The target is a leucine-rich repeat domain-containing protein from Barnesiella intestinihominis, and the chain used here may be one domain of it. The binder is a 71-residue minibinder.

Target sequence: MNLPNTITEIKANAFQYCRALASISIPNSVISIGDYAFSDCSALTSIRIPESVTTIGAGIVTGCTNLTEIQVEAGNPAYSAVDNILYDKEQTTLIQCLPSKTSVSLPATVTVIGSSAFNNCTGLTSITLPQSLTTIGDRAFSLCIYNHRTTKTNQKYPSVNL

Starting binder sequence: QDEFFPDEENLTDEQVEFNMMFRILVAKLRQRKGPGVTKESLKAKRKSIKSPKELAKRFKEEVEEARKAQQ

The two are predicted to dock like this:
Amino acid sequence: MNLPNTITEIKANAFQYCRALASISIPNSVISIGDYAFSDCSALTSIRIPESVTTIGAGIVTGCTNLTEIQVEAGNPAYSAVDNILYDKEQTTLIQCLPSKTSVSLPATVTVIGSSAFNNCTGLTSITLPQSLTTIGDRAFSLCIYNHRTTKTNQKYPSVNL
Amino acid sequence: QDEFFPDEENLTDEQVEFNMMFRILVAKLRQRKGPGVTKESLKAKRKSIKSPKELAKRFKEEVEEARKAQQ
């Protein structure tokens, strides 16, 4: 999908539940992406954050179960992506982990896990957190359940290492 | 077995989130190695925090209080 090059904002929930959306091109006119803007876009496989985007809300790709790639244009002044994890530019805040991640080790610079950062990361079995961590945002680990009642094995929620 | 969370079957999403966050808090508090970080104090702290949202609000403060107690 190609959006008009005149839009400056993708509002909160704008594409929530767009389950047929397989791809989207975000134009370089966009400055902000609101909370949950692409939430539950279950067909979406990749997303690219343009250089122009300086504001990103919480949970923008929560529930994107096929999403394996998130990239940020190198000239973006506010954000970066490393190993398909969205951070602020300085990597002090983890903003969004992809739902497809199974194991994550965070940079030592990270002090904040953002609101909804690991929301709906149901495949996550291991997370290694830095000693510098001081803040965990609201709903950061919401919906991280992968031990369903239909199995007889008692599988635990993700292992947490510090 | 984790002594704070011995039964991990049939957990609700809220319980899973709380347990993960509390394990992180315990790990942070134990990094300080202060005399006030005991099994009993951690159990009392677990009981005093009623939700993941409350824990999120208190996380930084709890780590800072443990740091001050080592001084």

Every structure, contact and outcome below is a computer prediction; none of it has been measured in an assay.

### E8V + M20F + I24L

This variant changes one loop residue and two residues on the binder's first helix. In the starting design, E8 touches the target's Y157. M20 rests against F141, Y157 and P158 of the target, and I24 sits in an apolar pocket made by the target's L129, I136, F141 and V160.

The variant is predicted to impair binding, so the starting design remains the incumbent. The binder shifts in its modelled pose. F20 keeps all of M20's contacts and adds V160, while V8 reaches H148 and Q155 as well as Y157. L24, however, no longer touches I136, and binder residue K28 loses its contact with L162 and one of its hydrogen bonds. The loss may come from the shift as a whole; the contacts don't single out one mutation.

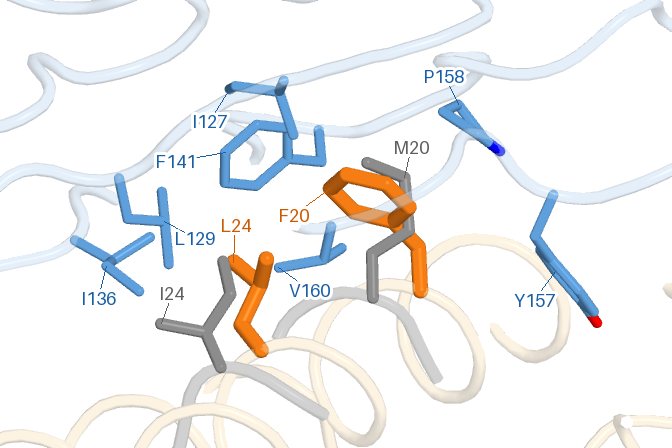
Close-up of M20F and I24L, with the old side chains in gray, the new ones in orange and target residues including F141, Y157 and V160 in blue. Here and below, any dashes link polar atoms that lie close in one sampled model; a bond that most other predictions lack is treated as absent in the text.

### M20E + R23V + F59W

Two of these mutations are on helix 1 and one is on helix 3. M20 sits on the target's F141, Y157 and P158, R23 lies against Y157, and F59 covers T134, T135 and I136 of the target.

Predicted binding is greatly reduced, and the incumbent stands. The model finds no pose reliable enough to show new contacts. A plausible reason is that M20E places a negative charge among largely apolar target residues, but R23V and F59W came with it and can't be cleared of blame.

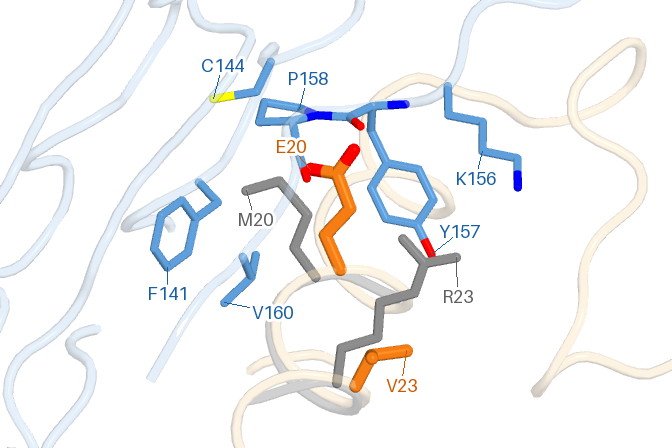
Close-up of M20E and R23V, with the variant laid onto the earlier design's pose, near the target's F141, Y157 and P158.

### E17N + R23W + Q31Y

All three mutations fall on helix 1. E17 packs against the target's R139, F141 and S142, and its side chain hydrogen-bonds to the backbone of R139. R23 lies on Y157, and Q31 makes only marginal contact with Q131 and L162 of the target.

The variant comes out far behind in the prediction, leaving the incumbent in place. Its pose is too uncertain to read. E17N removes a negative charge that sits beside the positively charged R139 of the target, which may contribute, although two bulky aromatics arrive at the same time.

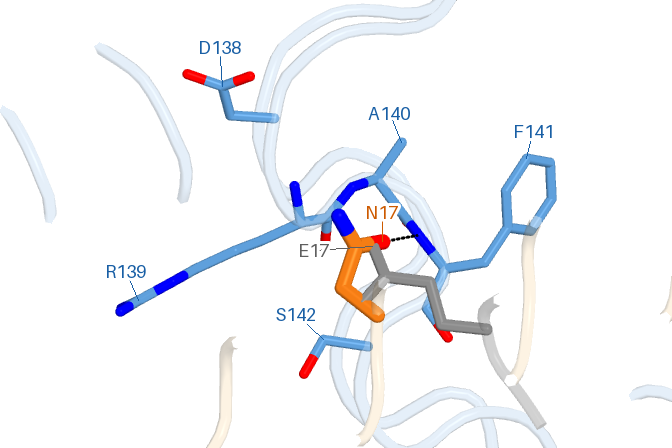
Close-up of E17N, with the target's D138, R139, A140, F141 and S142.

### E8H + E17D

Here the loop residue E8, which touches the target's Y157, becomes histidine. E17, the helix 1 residue beside R139, F141 and S142 of the target, becomes the shorter acid.

Predicted binding is essentially unchanged, and neither mutation is carried forward. H8 still meets Y157. D17 keeps all three packing contacts, but its hydrogen bond now goes to the backbone of F141 rather than R139. Aspartate probably serves here because it preserves the negative charge. Elsewhere, binder residue K28 loses its hydrogen bonds to the backbone of Q131 and L133, with no visible penalty overall.

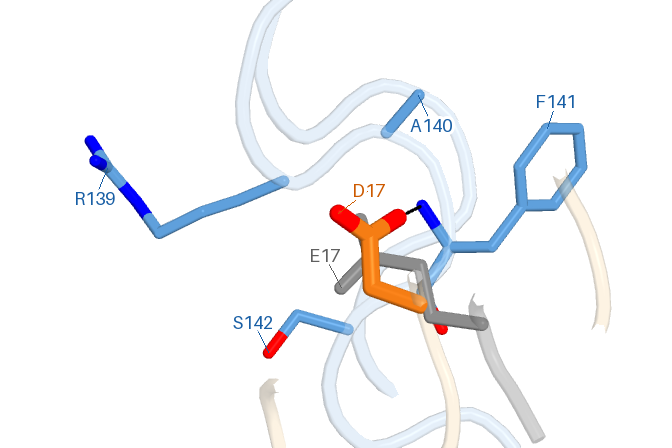
Close-up of E17D, with the target's R139, A140, F141 and S142.

### E8I + K28R + K53E

E8 again starts on the target's Y157. K28, toward the end of helix 1, packs on L162 and hydrogen-bonds to the backbone of Q131 and L133. K53, on helix 3, lies against the target's D138.

The combination is predicted to be neutral, so the incumbent is kept. I8 has no lasting contact with the target. R28 keeps L162 and the hydrogen bond to Q131 but loses the one to L133, in line with arginine conserving the positive charge. E53 brings a negative charge close to the negative D138, which should be unfavorable. Any such cost is either small or offset, perhaps by new contacts from binder residues F59 to L133 and V63 to T134.

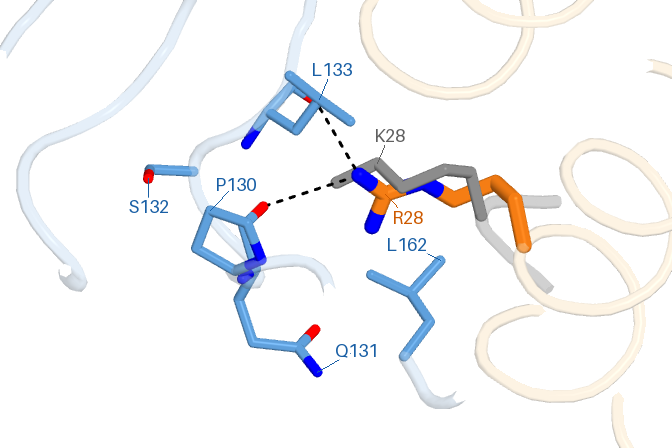
Close-up of K28R, with target residues including Q131, L133 and L162.

### E17T + N19R

These helix 1 mutations replace E17, with its contacts to the target's R139, F141 and S142, and N19, which packs on Y157.

The variant is predicted to be strongly deleterious, and the incumbent survives. No dependable pose emerges. Threonine, like asparagine in the earlier variant, lacks the negative charge of E17, a likely weakness next to R139. N19R also puts a larger, charged side chain beside Y157, and the two effects can't be separated.

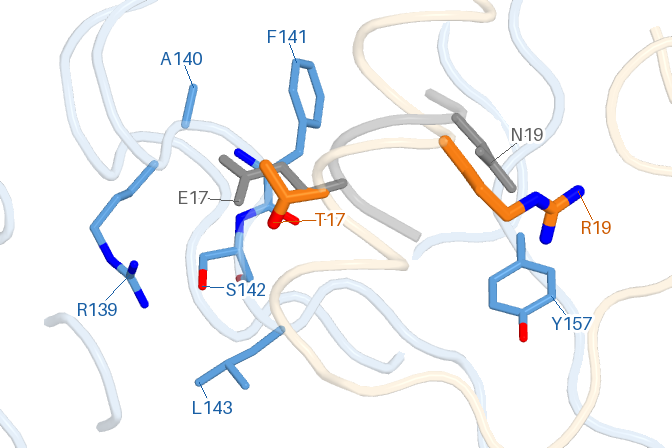
Close-up of E17T and N19R, with target residues including R139, F141, S142 and Y157.

### N10L + R23F

N10 is a loop residue with no lasting contact with the target. R23, on helix 1, lies against the target's Y157.

Predicted affinity is much lower, and both mutations are dropped. The modelled pose is again unreliable, so the contacts can't explain the drop. An aromatic side chain next to the target's tyrosine might look attractive on paper, yet neither F23 nor the earlier W23 appears in a variant that does well.

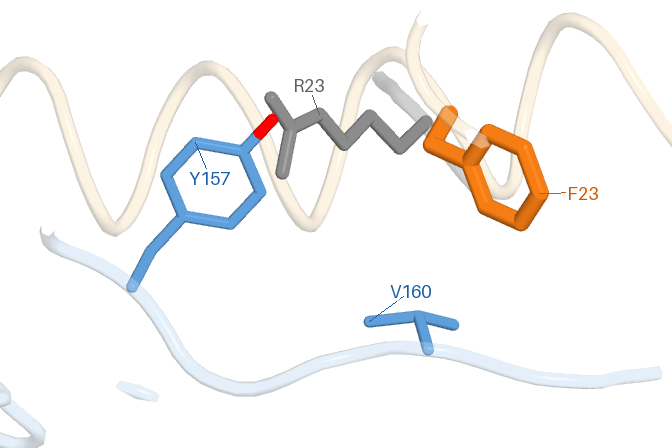
Close-up of R23F, with the target's Y157 and V160.

### E8N + D13M + M21S

E8 touches the target's Y157 from the loop. On helix 1, D13 packs on L143 of the target, while M21 is buried against I136 and F141.

This one falls far behind in the prediction, and the incumbent holds. There are no trustworthy new contacts. The simplest inference is that M21S gives up a large apolar side chain where the target offers I136 and F141, but the other two mutations may share the responsibility.

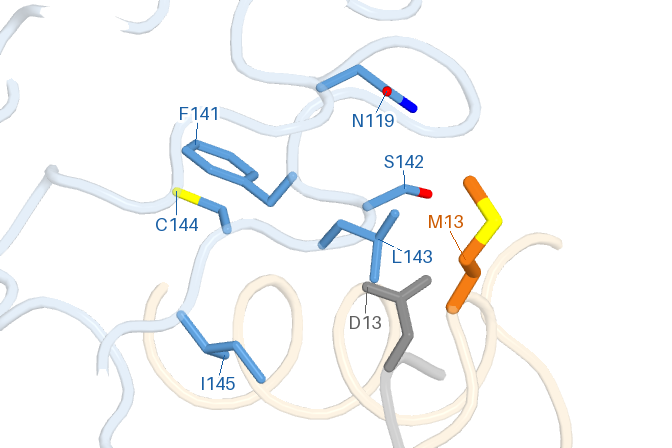
Close-up of D13M, with target residues including S142, L143 and I145.

### V16L + R23L

Both mutations are on helix 1. V16 packs on the target's I145 and Y157, and R23 lies on Y157.

The variant is predicted to improve binding and becomes the new incumbent, so L16 and L23 are carried forward. Each leucine keeps the contacts of the residue it replaces. Binder residue F5 now reaches Y157, E17 gains a hydrogen bond to the backbone of F141, and F59 touches L133, while L11 loses Y157 and K28 loses its bond to L133. The gain may reflect more apolar surface around I145 and Y157. That can't be the whole story at position 23, where valine and phenylalanine appeared in poor combinations.

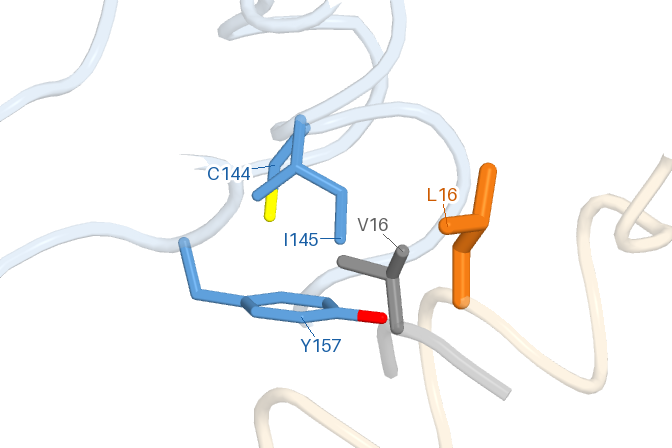
Close-up of V16L, with the target's C144, I145 and Y157.

### L23D + K28R

The new L23 packs on the target's Y157, and K28 on L162. This variant makes position 23 acidic and swaps one positive charge for another at 28.

It comes out behind the incumbent in the prediction, so L23 and K28 stay. D23 does form a hydrogen bond with Y157, and binder residue M20 gains contact with that tyrosine. In exchange, F5 and L16 lose their packing on Y157, N19 loses its hydrogen bond to it, and R28 keeps only a weak hold on Q131 and L162. One new polar contact probably doesn't repay the lost apolar packing.

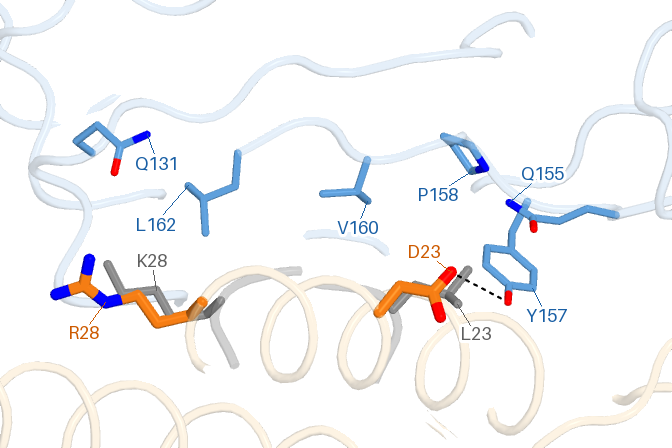
Close-up of L23D and K28R, with target residues including Q131, Y157 and L162.

### E8N + A56L + F59D

In the incumbent, E8 has no lasting contact with the target. On helix 3, A56 lies at the edge of I136, and F59 covers the target's L133, T134 and I136.

Predicted binding is drastically reduced, and nothing is carried forward. No reliable pose is available. F59D trades an aromatic ring for a negative charge beside L133 and I136, a likely mismatch, though A56L also adds bulk nearby.

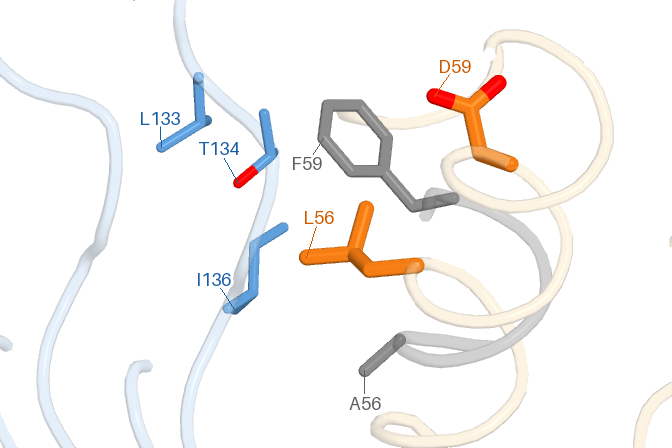
Close-up of F59D and A56L, with the variant laid onto the earlier design's pose, near the target's L133, T134 and I136.

### E17I + L23I + A56G

E17 now packs on the target's R139, F141 and S142 and hydrogen-bonds to the backbone of A140 and F141. L23 lies on Y157, and A56 grazes I136.

The variant is predicted to impair binding severely, and the incumbent remains. Its pose can't be trusted. Isoleucine at 17 has neither the charge nor the hydrogen-bonding ability of glutamate, which is the clearest chemical loss. L23I and A56G are smaller changes, but they aren't tested alone.

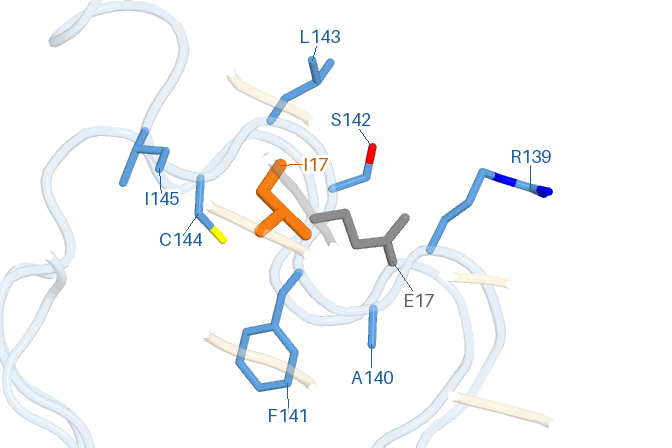
Close-up of E17I, with target residues including R139, A140, F141 and S142.

### N10E + N19W

N10 still has no lasting contact with the target. N19, on helix 1, both packs on and hydrogen-bonds to the target's Y157.

Predicted affinity falls a long way, and the incumbent is retained. Again there is no dependable pose. Tryptophan is far bulkier than asparagine and may not fit the space beside Y157; N19R, also much larger, belonged to another poor variant.

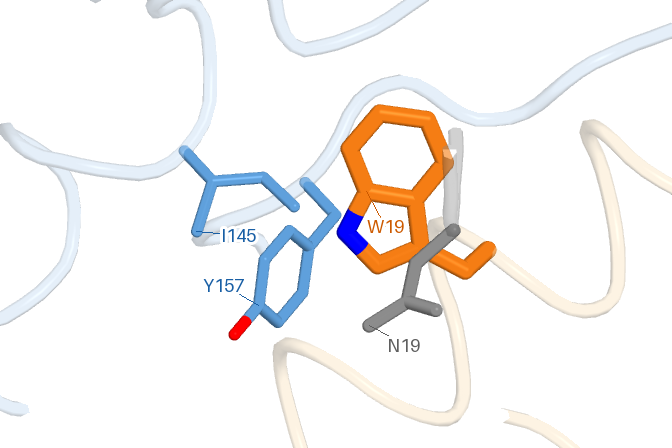
Close-up of N19W, with the target's I145 and Y157.

### Q1D + E17H

Q1, at the start of the binder, packs on the target's Y157 and hydrogen-bonds to its backbone. E17 has its contacts with R139, F141 and S142, plus hydrogen bonds to the backbone of A140 and F141.

The pair is predicted to be strongly deleterious, so the incumbent keeps its place. This time the contacts can be read. D1 loses the target altogether. H17 still packs on R139, A140 and F141 and bonds to the backbone of F141, but loses S142 and the bond to A140. Losing the negative charge near R139 may matter as well.

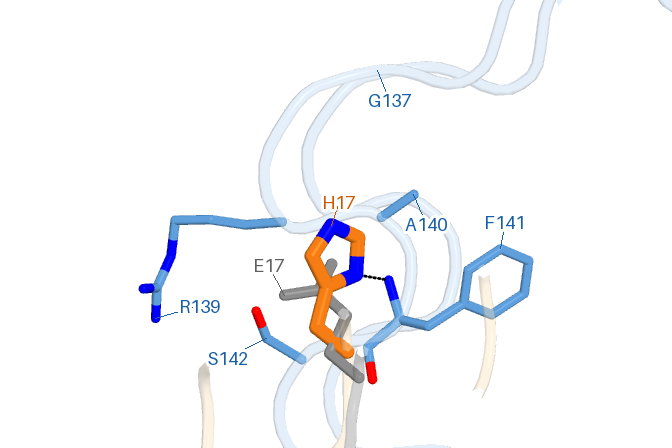
Close-up of E17H, with target residues including R139, A140, F141 and S142.

### E9Q + L16F + A27V

E9 is a loop residue without lasting target contact. L16 packs on the target's I145 and Y157, and A27, further along helix 1, makes slight contact with V160 and L162.

The variant lands far behind in the prediction, and L16 stays. There is no reliable pose to examine. Phenylalanine and valine are both bulkier than the residues they replace, so crowding is a possible cause, but not one these contacts can establish.

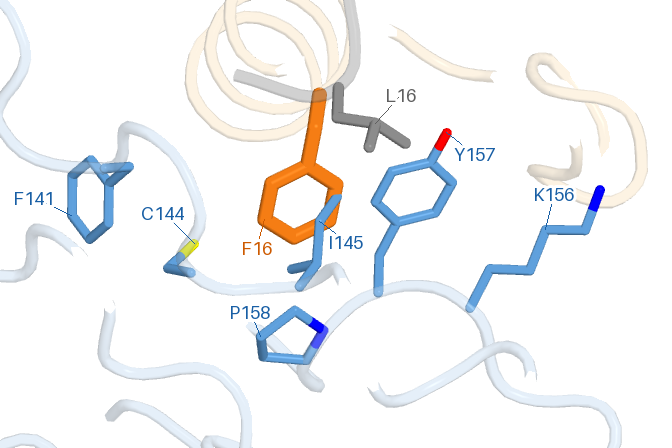
Close-up of L16F, with the variant laid onto the earlier design's pose, near target residues including I145, Y157 and P158.

### E8Y + K53H + F59L

E8 is free of the target, K53 makes marginal contact with D138, and F59 packs on the target's L133, T134 and I136.

Predicted binding is much reduced, and the incumbent is unchanged. The pose is too uncertain for new contacts to be assigned. F59L keeps an apolar side chain but loses the aromatic ring, which may cost packing. E8Y and K53H remain possible contributors.

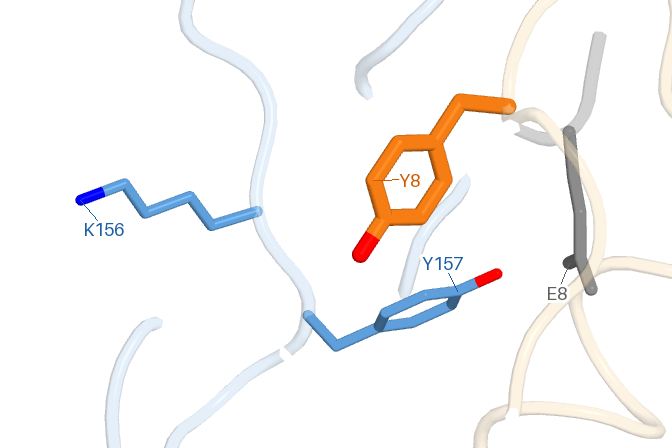
Close-up of E8Y, with the target's K156 and Y157.

### Q1W + N10D + V63N

Q1 packs on the target's Y157 and hydrogen-bonds to its backbone. N10 has no lasting target contact, and V63, on helix 3, packs on T134.

The variant is predicted to be markedly worse, and none of its mutations is kept. W1 loses the target entirely, and D10 gains nothing. N63 still packs on T134 and adds a hydrogen bond to the backbone of L133, while binder residue E17 loses its bond to F141. The missing contacts at position 1 offer a partial explanation, but hardly one for so large a drop.

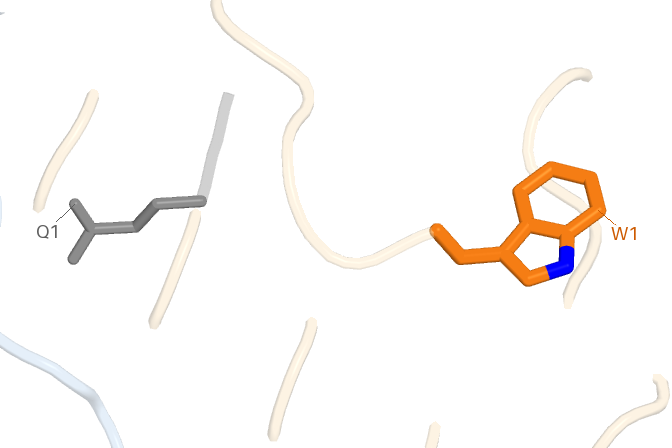
Close-up of Q1W, with the old binder laid onto the new pose and no target residue close enough to be drawn.

### D7Q + L11P + R67K

D7, in the loop before helix 1, has no lasting contact with the target. L11 only grazes Y157, and R67, on helix 3, touches nothing on the target.

The variant comes out ahead in the prediction and replaces the incumbent, carrying Q7, P11 and K67 forward. Q7 now packs on the target's T153, N154 and Q155, and its side chain hydrogen-bonds to the backbone of N154 and Q155. P11 moves onto N147, and the backbone of E8 bonds to Q155. Against this, L16 loses Y157, and E17 loses R139 and its bond to F141. Glutamine's uncharged, polar side chain probably suits this polar stretch. K67 still has no target contact, so its contribution is unclear.

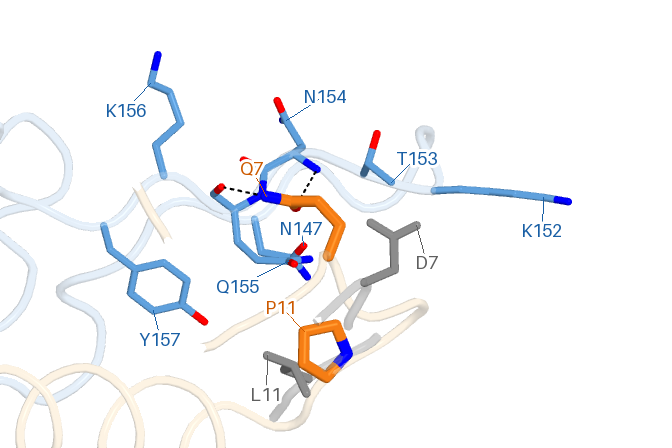
Close-up of D7Q and L11P, with target residues including N147, T153, N154 and Q155.

### The final design

That last variant is the best of the run, with a predicted affinity far higher than the starting design's. It combines D7Q, L11P, V16L, R23L and R67K.

Final binder sequence: QDEFFPQEENPTDEQLEFNMMFLILVAKLRQRKGPGVTKESLKAKRKSIKSPKELAKRFKEEVEEAKKAQQ

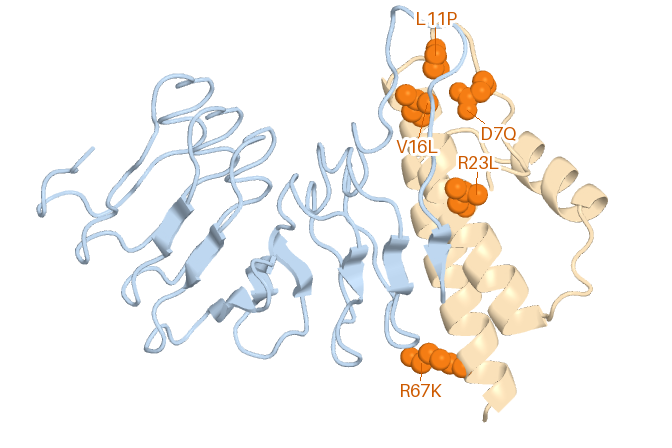
The whole final complex, with the target in pale blue, the binder in pale orange and the side chains that differ from the start as orange spheres.

### What this target wants from a binder

The predictions favor an apolar face on helix 1. M20, M21 and I24 cover the target's I136, F141 and V160 region, and every variant that changes one of them does worse, though always with other mutations present. Leucine is the best choice seen at 16, beside I145, and at 23, beside Y157. Aromatic, β-branched and acidic replacements at 23 all occur in losing variants. On helix 3, F59 is best left as phenylalanine, since tryptophan, leucine and aspartate all appear in much poorer combinations.

Polar positions need more specific chemistry. An acid is favored at 17: aspartate is tolerated, while asparagine, threonine, isoleucine and histidine all accompany large losses. N19 is best kept small and polar next to Y157. Glutamine at 7 offers a way to engage the target's 153–155 loop, although it was tested only alongside L11P and R67K. A positive charge at 53 makes sense opposite D138, where the final model has a salt bridge, but the neutral result with K53E leaves its importance in doubt.

What to avoid is charge in the apolar patch, extra bulk beside Y157, and the assumption that a residue without contacts is free to change. N10 touches nothing, yet all three variants that alter it fare much worse, for reasons the contacts don't reveal. Position 8 seems more forgiving, with histidine and isoleucine both found in neutral variants. Because mutations were always made in groups, these preferences are best read as leads for single-mutation tests.